# Changing a minibinder against bacteriophage Gp15

A phenylalanine sits on a helix near the C-terminal end of the bacteriophage Gp15 protein, from Eubacteriales, with leucines and methionines around it. A 74-residue minibinder started with its first and third helices laid against this greasy patch, and a script then tried changes, each time on the best version so far, the working design. All structures and outcomes here come from computer predictions of the interface, with nothing measured at the bench.

Target sequence: MWYDLEYDRVLIEQSIAKQYRVLPSEQGDLRYSDWIKMVSGLMDDTPLGRIVMIRSETDKERIKNFSLEQRRIQSDWKRFRSQRLQHFDSNDYDKQMLALESMFASLAGGEKK

Starting binder: SKERTRKLFDKFLELAEKLKNKGFVDAELYNEAKEAYDNGDIQKAARLSLKLLRAIKKAVFQSEEAKKIFHEMI

This is the structural model for those sequences.
């Protein structure tokens, strides 16, 4: 996945306005299921489509020729994904693992065995 | 309560079995823990399950597949 529905909300609104001629102020009236289908149909000549093409580039020779802005677009996306994964993992994961560990320690007869 | 503890232990061993089947957890360690649990030796099953939990923590840290299985089961 090379975009995120919340992180890229402004790009998505601009792209829908360009491709389907629905103003950002009118997009809130769309059913969610229709809005998702419109997002998935966005073409590469839209603001989101251009950004996705940069994010998804893996050819090292093409990346070497990226402008400073194109490199920033890729690095910002990598940083966002990394931060989002770390937040998700640390909150719920730690609590669940601690609860399991405490349960087994108690059943094993107390402290450190 | 004992019933909540038993249900959570059951669920944990089900998770450990799925991860064993995917190669994330040692099969012999799982089998020993499961056997002890089924025989009612809860102290032994819990000690073995601490070892299983260590392996599961490593698998979840290293693998998106293991992480997804953990989230679905727990």
């Amino acid at each position: 996945m090379w975009y995120d529905l919340e992180y890229d909300r402004v790009l998505i609104e601009q792209s829908i306005a360009k491709q389907y001629r629905v103003l950002p102020s009118e997009q809130g009236d769309l059913r969610y299921s229709d809005w998702i289908k419109m997002v998935s149909g966005l073409m590469d000549d839209t603001p989101l489509g251009r950004i996705v093409m940069i994010r998804s580039e893996t050819d090292k020779e093409r990346i070497k020729n990226f402008s400073l802005e194109q490199r920033r677009i890729q690095s910002d996306w990598k940083r966002f994904r990394s931060q989002r994964l770390q937040h998700f993992d640390s909150n719920d994961y730690d609590k669940q693992m601690l609860a399991l560990e405490s349960m087994f320690a108690s059943l094993a007869g107390g402290e450190k065995k | 309560s004992k019933e909540r503890t038993r249900k959570l232990f059951d669920k944990f061993l089900e998770l450990a079995e799925k991860l064993k089947n995917k190669g994330f957890v040692d099969a012999e360690l799982y089998n020993e823990a499961k056997e002890a649990y089924d025989n009612g030796d809860i102290q032994k099953a819990a000690r073995l399950s601490l070892k299983l939990l260590r392996a599961i923590k490593k698998a979840v840290f290293q693998s998106e597949e293991a992480k997804k299985i953990f989230h679905e089961m727990i």

## F12→D

F12→D scored below the starting design. On the binder's first helix, F12 had rested against the target's L100 and F104. With aspartate there, the binder could not be placed reliably. Trading an aromatic ring for a short, charged side chain probably removed hydrophobic contact and left a charge without a partner.

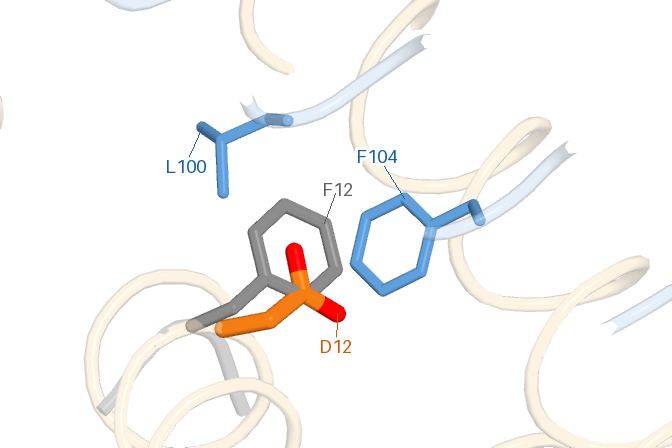
F12→D overlaid on the earlier pose beside the target's L100 and F104, with the old side chain gray, the new one orange and target residues blue. Dashes in these pictures mark polar contacts in a single prediction; the text counts only contacts that most of the models share.

## A46→Q + S49→R + I56→A

A46→Q + S49→R + I56→A fell far below the starting design and gave no dependable binding position. All sit on the third helix, where A46 had nestled against the target's F104, L107 and A108, S49 had touched F104, and I56 had only grazed M97. Long polar side chains may have crowded F104, though the changes were not tested separately.

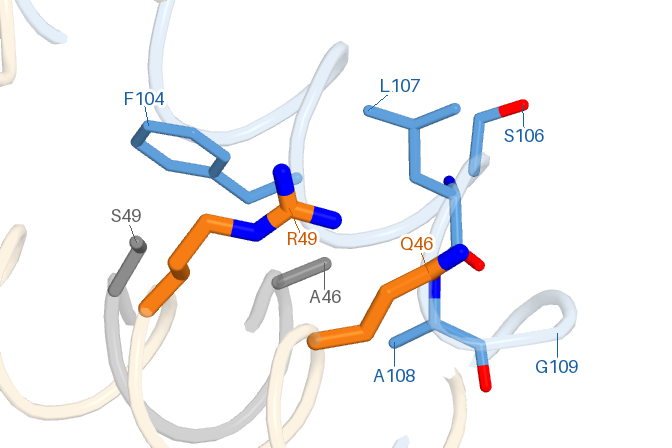
A46→Q and S49→R overlaid on the earlier pose, near the target's F104, L107 and A108.

## K7→L

K7→L scored level with the starting design and was not kept. The binder moved somewhat, but neither lysine nor leucine at this first-helix position held a lasting contact, so the added hydrophobic surface apparently had nothing to meet.

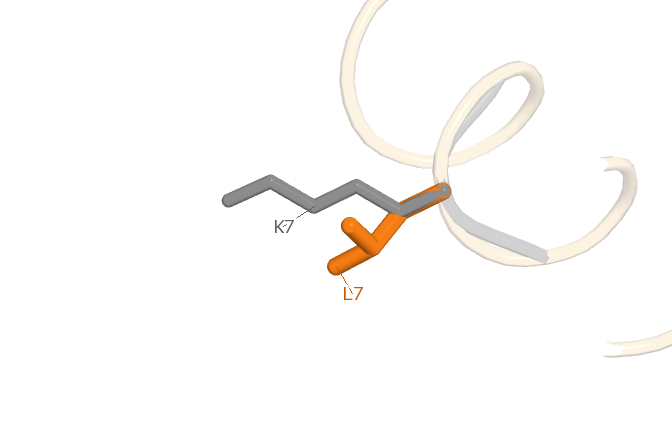
K7→L with the old binder overlaid on the new pose and no target residue near enough to draw.

## R4→L + L8→I + K18→E

R4→L + L8→I + K18→E scored above the starting design, and all three first-helix changes went into the working design. R4 had made no consistent contact, whereas L4 reached the target's V52. Position 8 kept the target's M103 and exchanged L100 for W2, while position 18 stayed out of the interface.

The binder also repositioned. Its S1, E3 and K7 met the target's M43, M53 and W2, respectively, although F12 lost the target's L100 and I74 lost Q96. A leucine that could engage a second hydrophobic patch is a plausible reason for the gain, but this design did not isolate it.

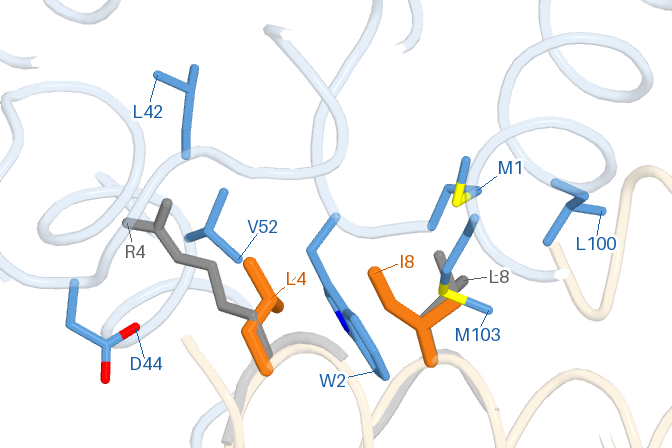
R4→L and L8→I with the old binder overlaid on the new pose, among the target's W2, V52, L100 and M103.

## L4→D + F12→M + K57→L

L4→D + F12→M + K57→L landed far below the working design, with no trustworthy pose. Aspartate put a charge where L4 had met the target's V52, and methionine replaced the ring beside its F104. On the third helix, K57 had lain along the target's M97 and formed a salt bridge with E101, which leucine cannot do. Any of these could have contributed.

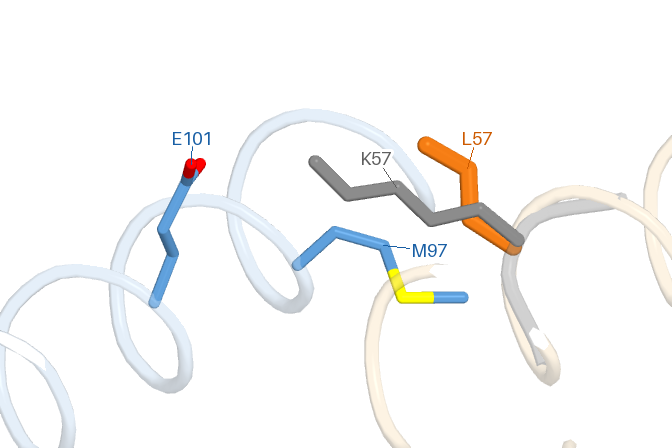
K57→L overlaid on the earlier pose, next to the target's M97 and E101.

## H71→Y + M73→L

With H71→Y + M73→L, the design scored about even with the working design, which stayed unchanged. On the fourth helix, Y71 did what histidine had done, lying against the target's L85, F88 and Y93 and hydrogen bonding to R81 through its backbone. Position 73 stayed peripheral, brushing the target's R81 and now M1. These conservative swaps brought only scattered gains and losses elsewhere.

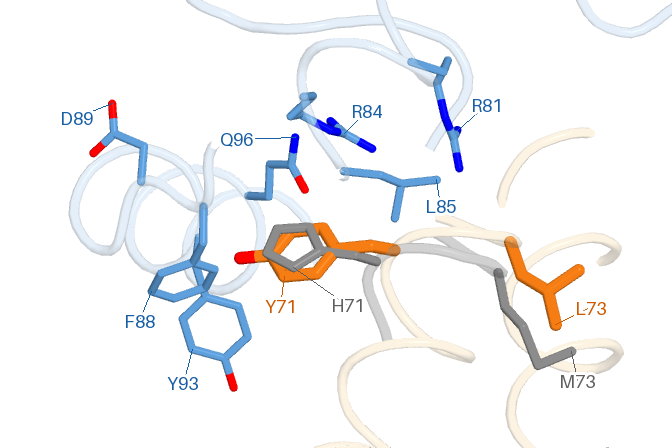
H71→Y and M73→L near the target's R81, L85, F88 and Y93.

## K67→F + F70→R

K67→F + F70→R scored far below the working design, and the prediction no longer settled on a binding position. Both lie on the fourth helix. K67 had leaned on the target's Y93, while F70 had sat among Y93, Q96, M97 and L100. Arginine seems a poor fit for that largely nonpolar hollow, but the change at 67 may have mattered too.

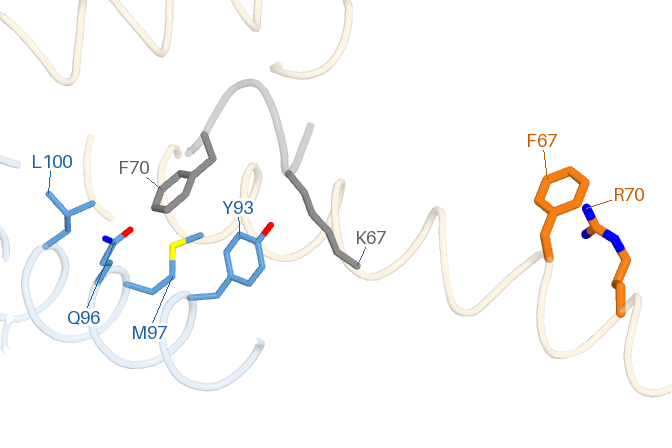
K67→F and F70→R overlaid on the earlier pose, with the target's Y93, Q96, M97 and L100.

## E3→I + H71→K

E3→I + H71→K rose far above the working design, and both were carried forward. Near the binder's N-terminus, E3 had touched the target's M53 while holding its negative charge close to D44. Isoleucine removed that likely repulsion and fitted against the target's M43, D44, G49 and M53. Nearby, the binder's S1 gained a backbone hydrogen bond with the target's D44, K2 reached G41, and L4 reached Y3.

K71 kept histidine's contacts with the target's L85, F88 and Y93, as lysine's long hydrocarbon stem allows, but lost the backbone bond to R81. The new contacts point toward position 3, though neither change was tried alone.

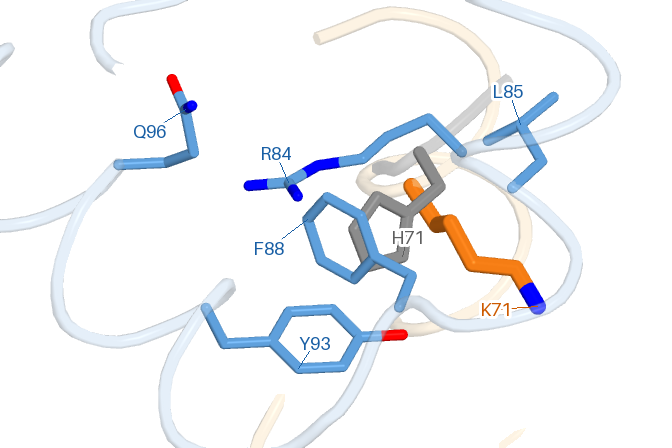
H71→K beside the target's R84, L85, F88 and Y93.

## K67→V

K67→V dropped far below the working design. Lysine had lain against the target's Y93 and hydrogen bonded to it through the backbone, and valine did neither. Its short, branched side chain has less reach and is less comfortable in a helix, which may have unsettled this segment. At the binder's other end, S1 lost a hydrogen bond to the target's D44, and T5 and I8 lost contacts with S40. The local change does not readily explain those distant losses.

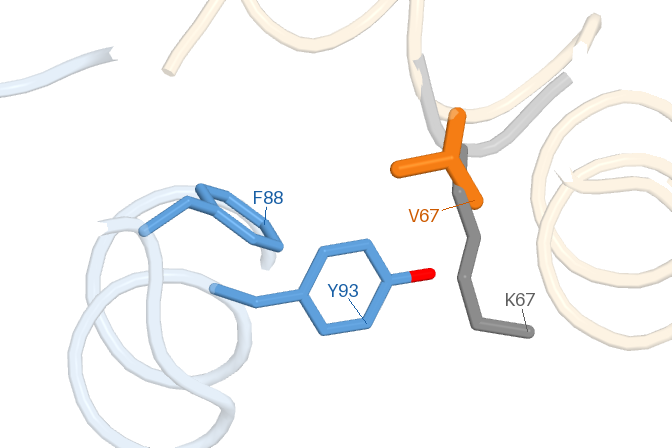
K67→V next to the target's F88 and Y93.

## I3→E + L4→R + K71→Y

I3→E + L4→R + K71→Y came in far below the working design. I3 had covered the target's surface around M43 and M53, and L4 had been tucked among its Y3, V39, L42, L48 and V52. Neither charged replacement held on to the target. The binder shifted, its S1 let go of the target's D44, and Y71 met R84 and F88 while losing L85 and Y93. Tyrosine had been tolerated at 71 earlier, which makes the new charges the likelier cause.

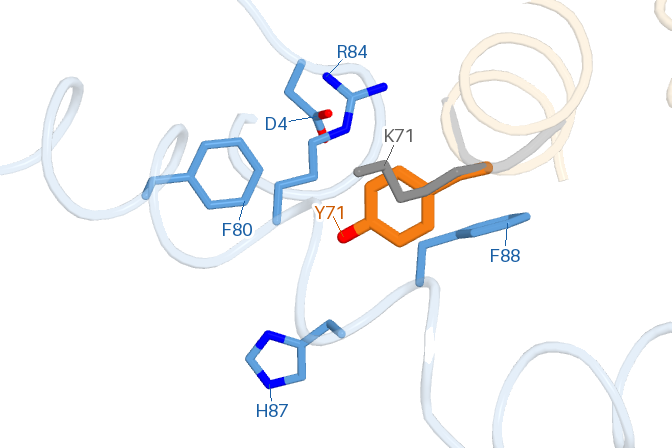
K71→Y with the old binder overlaid on the new pose, near the target's F80, R84, H87 and F88.

## L50→P + L53→F + K68→Y

L50→P + L53→F + K68→Y also scored far below the working design, leaving the pose uncertain. On the third helix, L50 had contacted the target's E101 and F104, and L53 its L100 and E101. K68, on the fourth, had merely skimmed the target's Y93. Proline disrupts helical hydrogen bonding and is the obvious suspect, though phenylalanine may also have been too bulky.

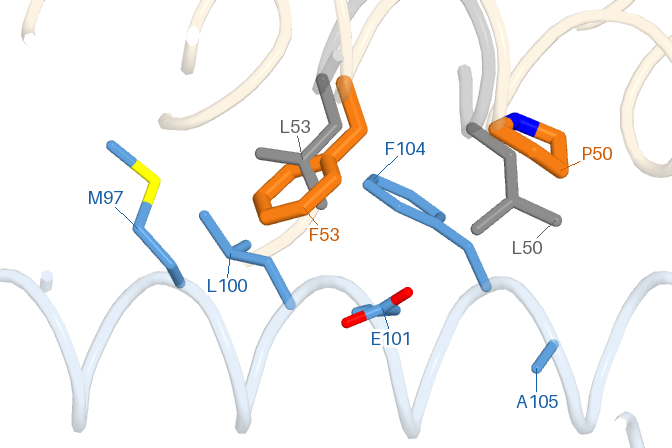
L50→P and L53→F overlaid on the earlier pose, facing the target's L100, E101 and F104.

## F9→Y + L53→A

F9→Y + L53→A finished far below the working design. On the first helix, Y9 kept phenylalanine's contacts with the target's F104 and L107 and added M103. A53 lost leucine's contact with the target's L100 and only just reached M97 and E101. The binder's N-terminus also lost its links to the target's G41 and D44. Alanine may have left a cavity, or tyrosine's hydroxyl may have suited its greasy surroundings poorly.

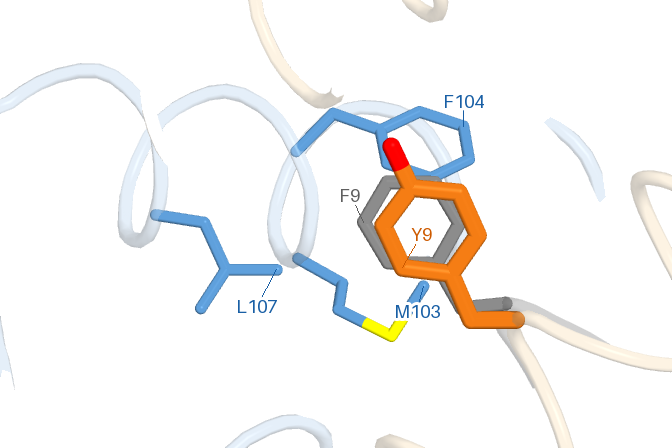
F9→Y against the target's M103, F104 and L107.

## K11→T

K11→T scored far above the working design and was adopted. On the first helix, lysine had touched the target's W2, whereas threonine touched M1. The binder's I8 gained the target's F104, and E72 gained L85 and a backbone hydrogen bond to R81, while L4, T5 and I8 each gave up a contact. A shorter, uncharged side chain may sit more easily by the target's N-terminus, but the contacts do not fully explain so large a gain.

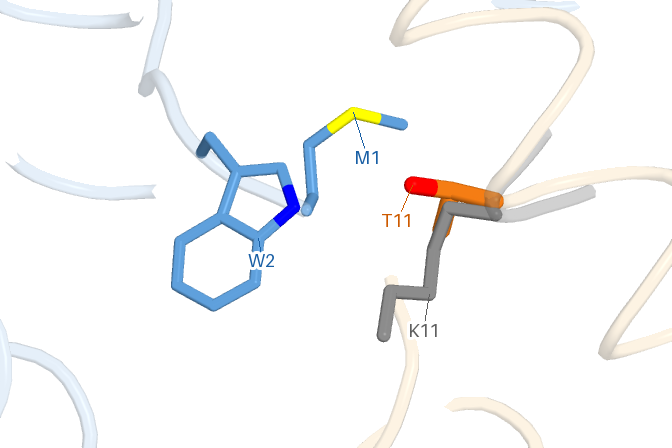
K11→T beside the target's M1 and W2.

## L4→R

On its own, L4→R put the design far below the working design. Leucine had filled a pocket lined by the target's Y3, S40, L42, L48 and V52, with a backbone hydrogen bond to L42. Arginine made no stable contact, and the binder's S1 and I3 lost their backbone bonds to the target's D44 and L42. A hydrophobic side chain here appears to hold the neighboring backbone in place, consistent with the earlier designs that put a charge at this position.

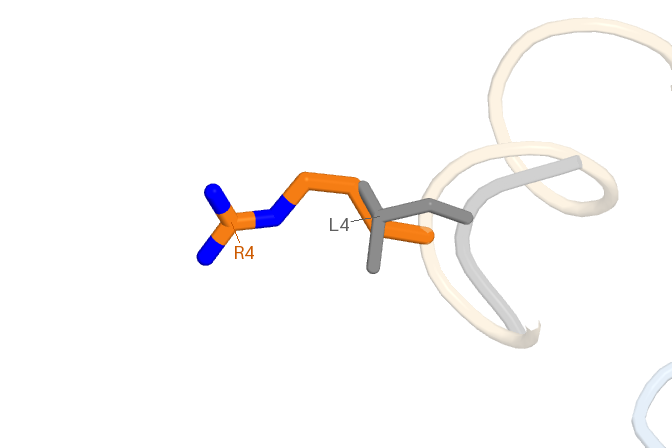
L4→R with the old binder overlaid on the new pose and no target residue within drawing range.

## S49→N

S49→N scored neither clearly above nor below the working design and was left out. Asparagine touched the target's F104 as serine had, though the binder's T5 and I42 lost contact with the target's L107. This third-helix position seems to have room for a slightly larger neutral side chain.

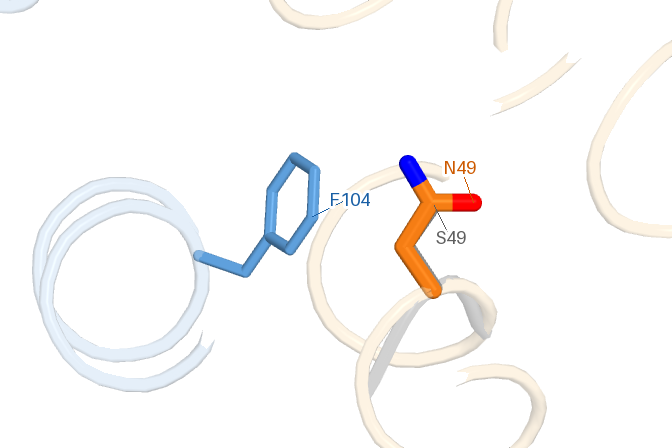
S49→N alongside the target's F104.

## S1→Y + F9→V + I74→Y

S1→Y + F9→V + I74→Y scored below the working design and was dropped. At the binder's ends, Y1 kept the backbone bonds to the target's D44 but lost serine's side-chain hydrogen bond, and Y74 kept isoleucine's contacts while adding the target's M1. V9 only grazed the target's M103 and F104, where phenylalanine had pressed against F104 and L107. Thinner packing there may have been the cost, although the changes cannot be separated.

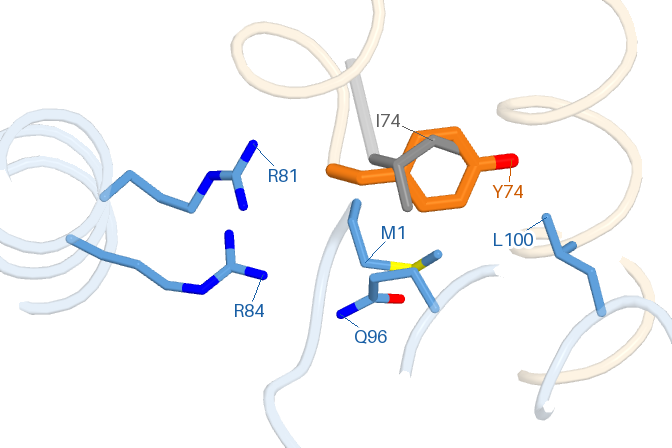
I74→Y among the target's M1, R81, R84, Q96 and L100.

## What Gp15 wants from a binder

The best design carried E3→I + R4→L + L8→I + K11→T + K18→E + H71→K. It scored far above the start, with a confidently predicted interface.

Final binder: SKILTRKIFDTFLELAEELKNKGFVDAELYNEAKEAYDNGDIQKAARLSLKLLRAIKKAVFQSEEAKKIFKEMI

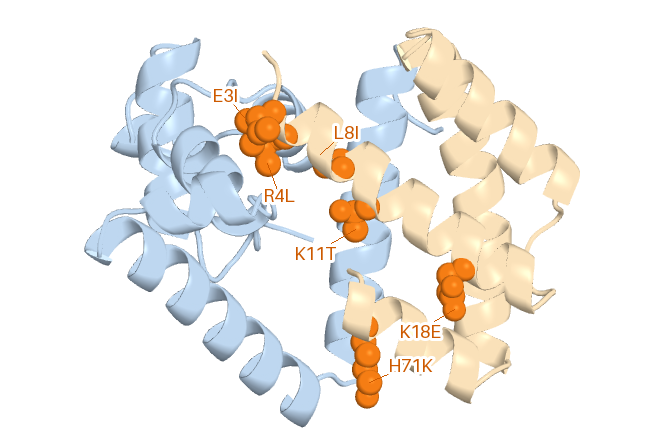
The final complex, with the target pale blue, the binder pale orange and side chains that differ from the start as orange spheres.

The predictions favor hydrophobic cover for the target's L100, F104 and L107: phenylalanines at binder positions 9 and 12, leucines at 50 and 53, and a small residue at 46. Position 49 accepted serine or asparagine, and K57 supplied a salt bridge to the target's E101. Of these preferences, only those at 12 and 49 were tested singly.

At the binder's N-terminus, they favor leucine at 4 in the pocket around the target's L42, L48 and V52, probably isoleucine at 3, and threonine over lysine at 11. This arrangement came with backbone hydrogen bonds to the target's S40, L42 and D44. On the fourth helix, they favor keeping K67 and F70 against the target's Y93, with a long or aromatic side chain at 71 beside L85 and F88.

The changes to avoid, by these predictions, are a charge at binder position 4 or 12 and valine at 67. Combined changes also argue against an acid near the target's D44, arginine at binder position 70, proline in the third helix, and shrinking the side chains at 9 or 53.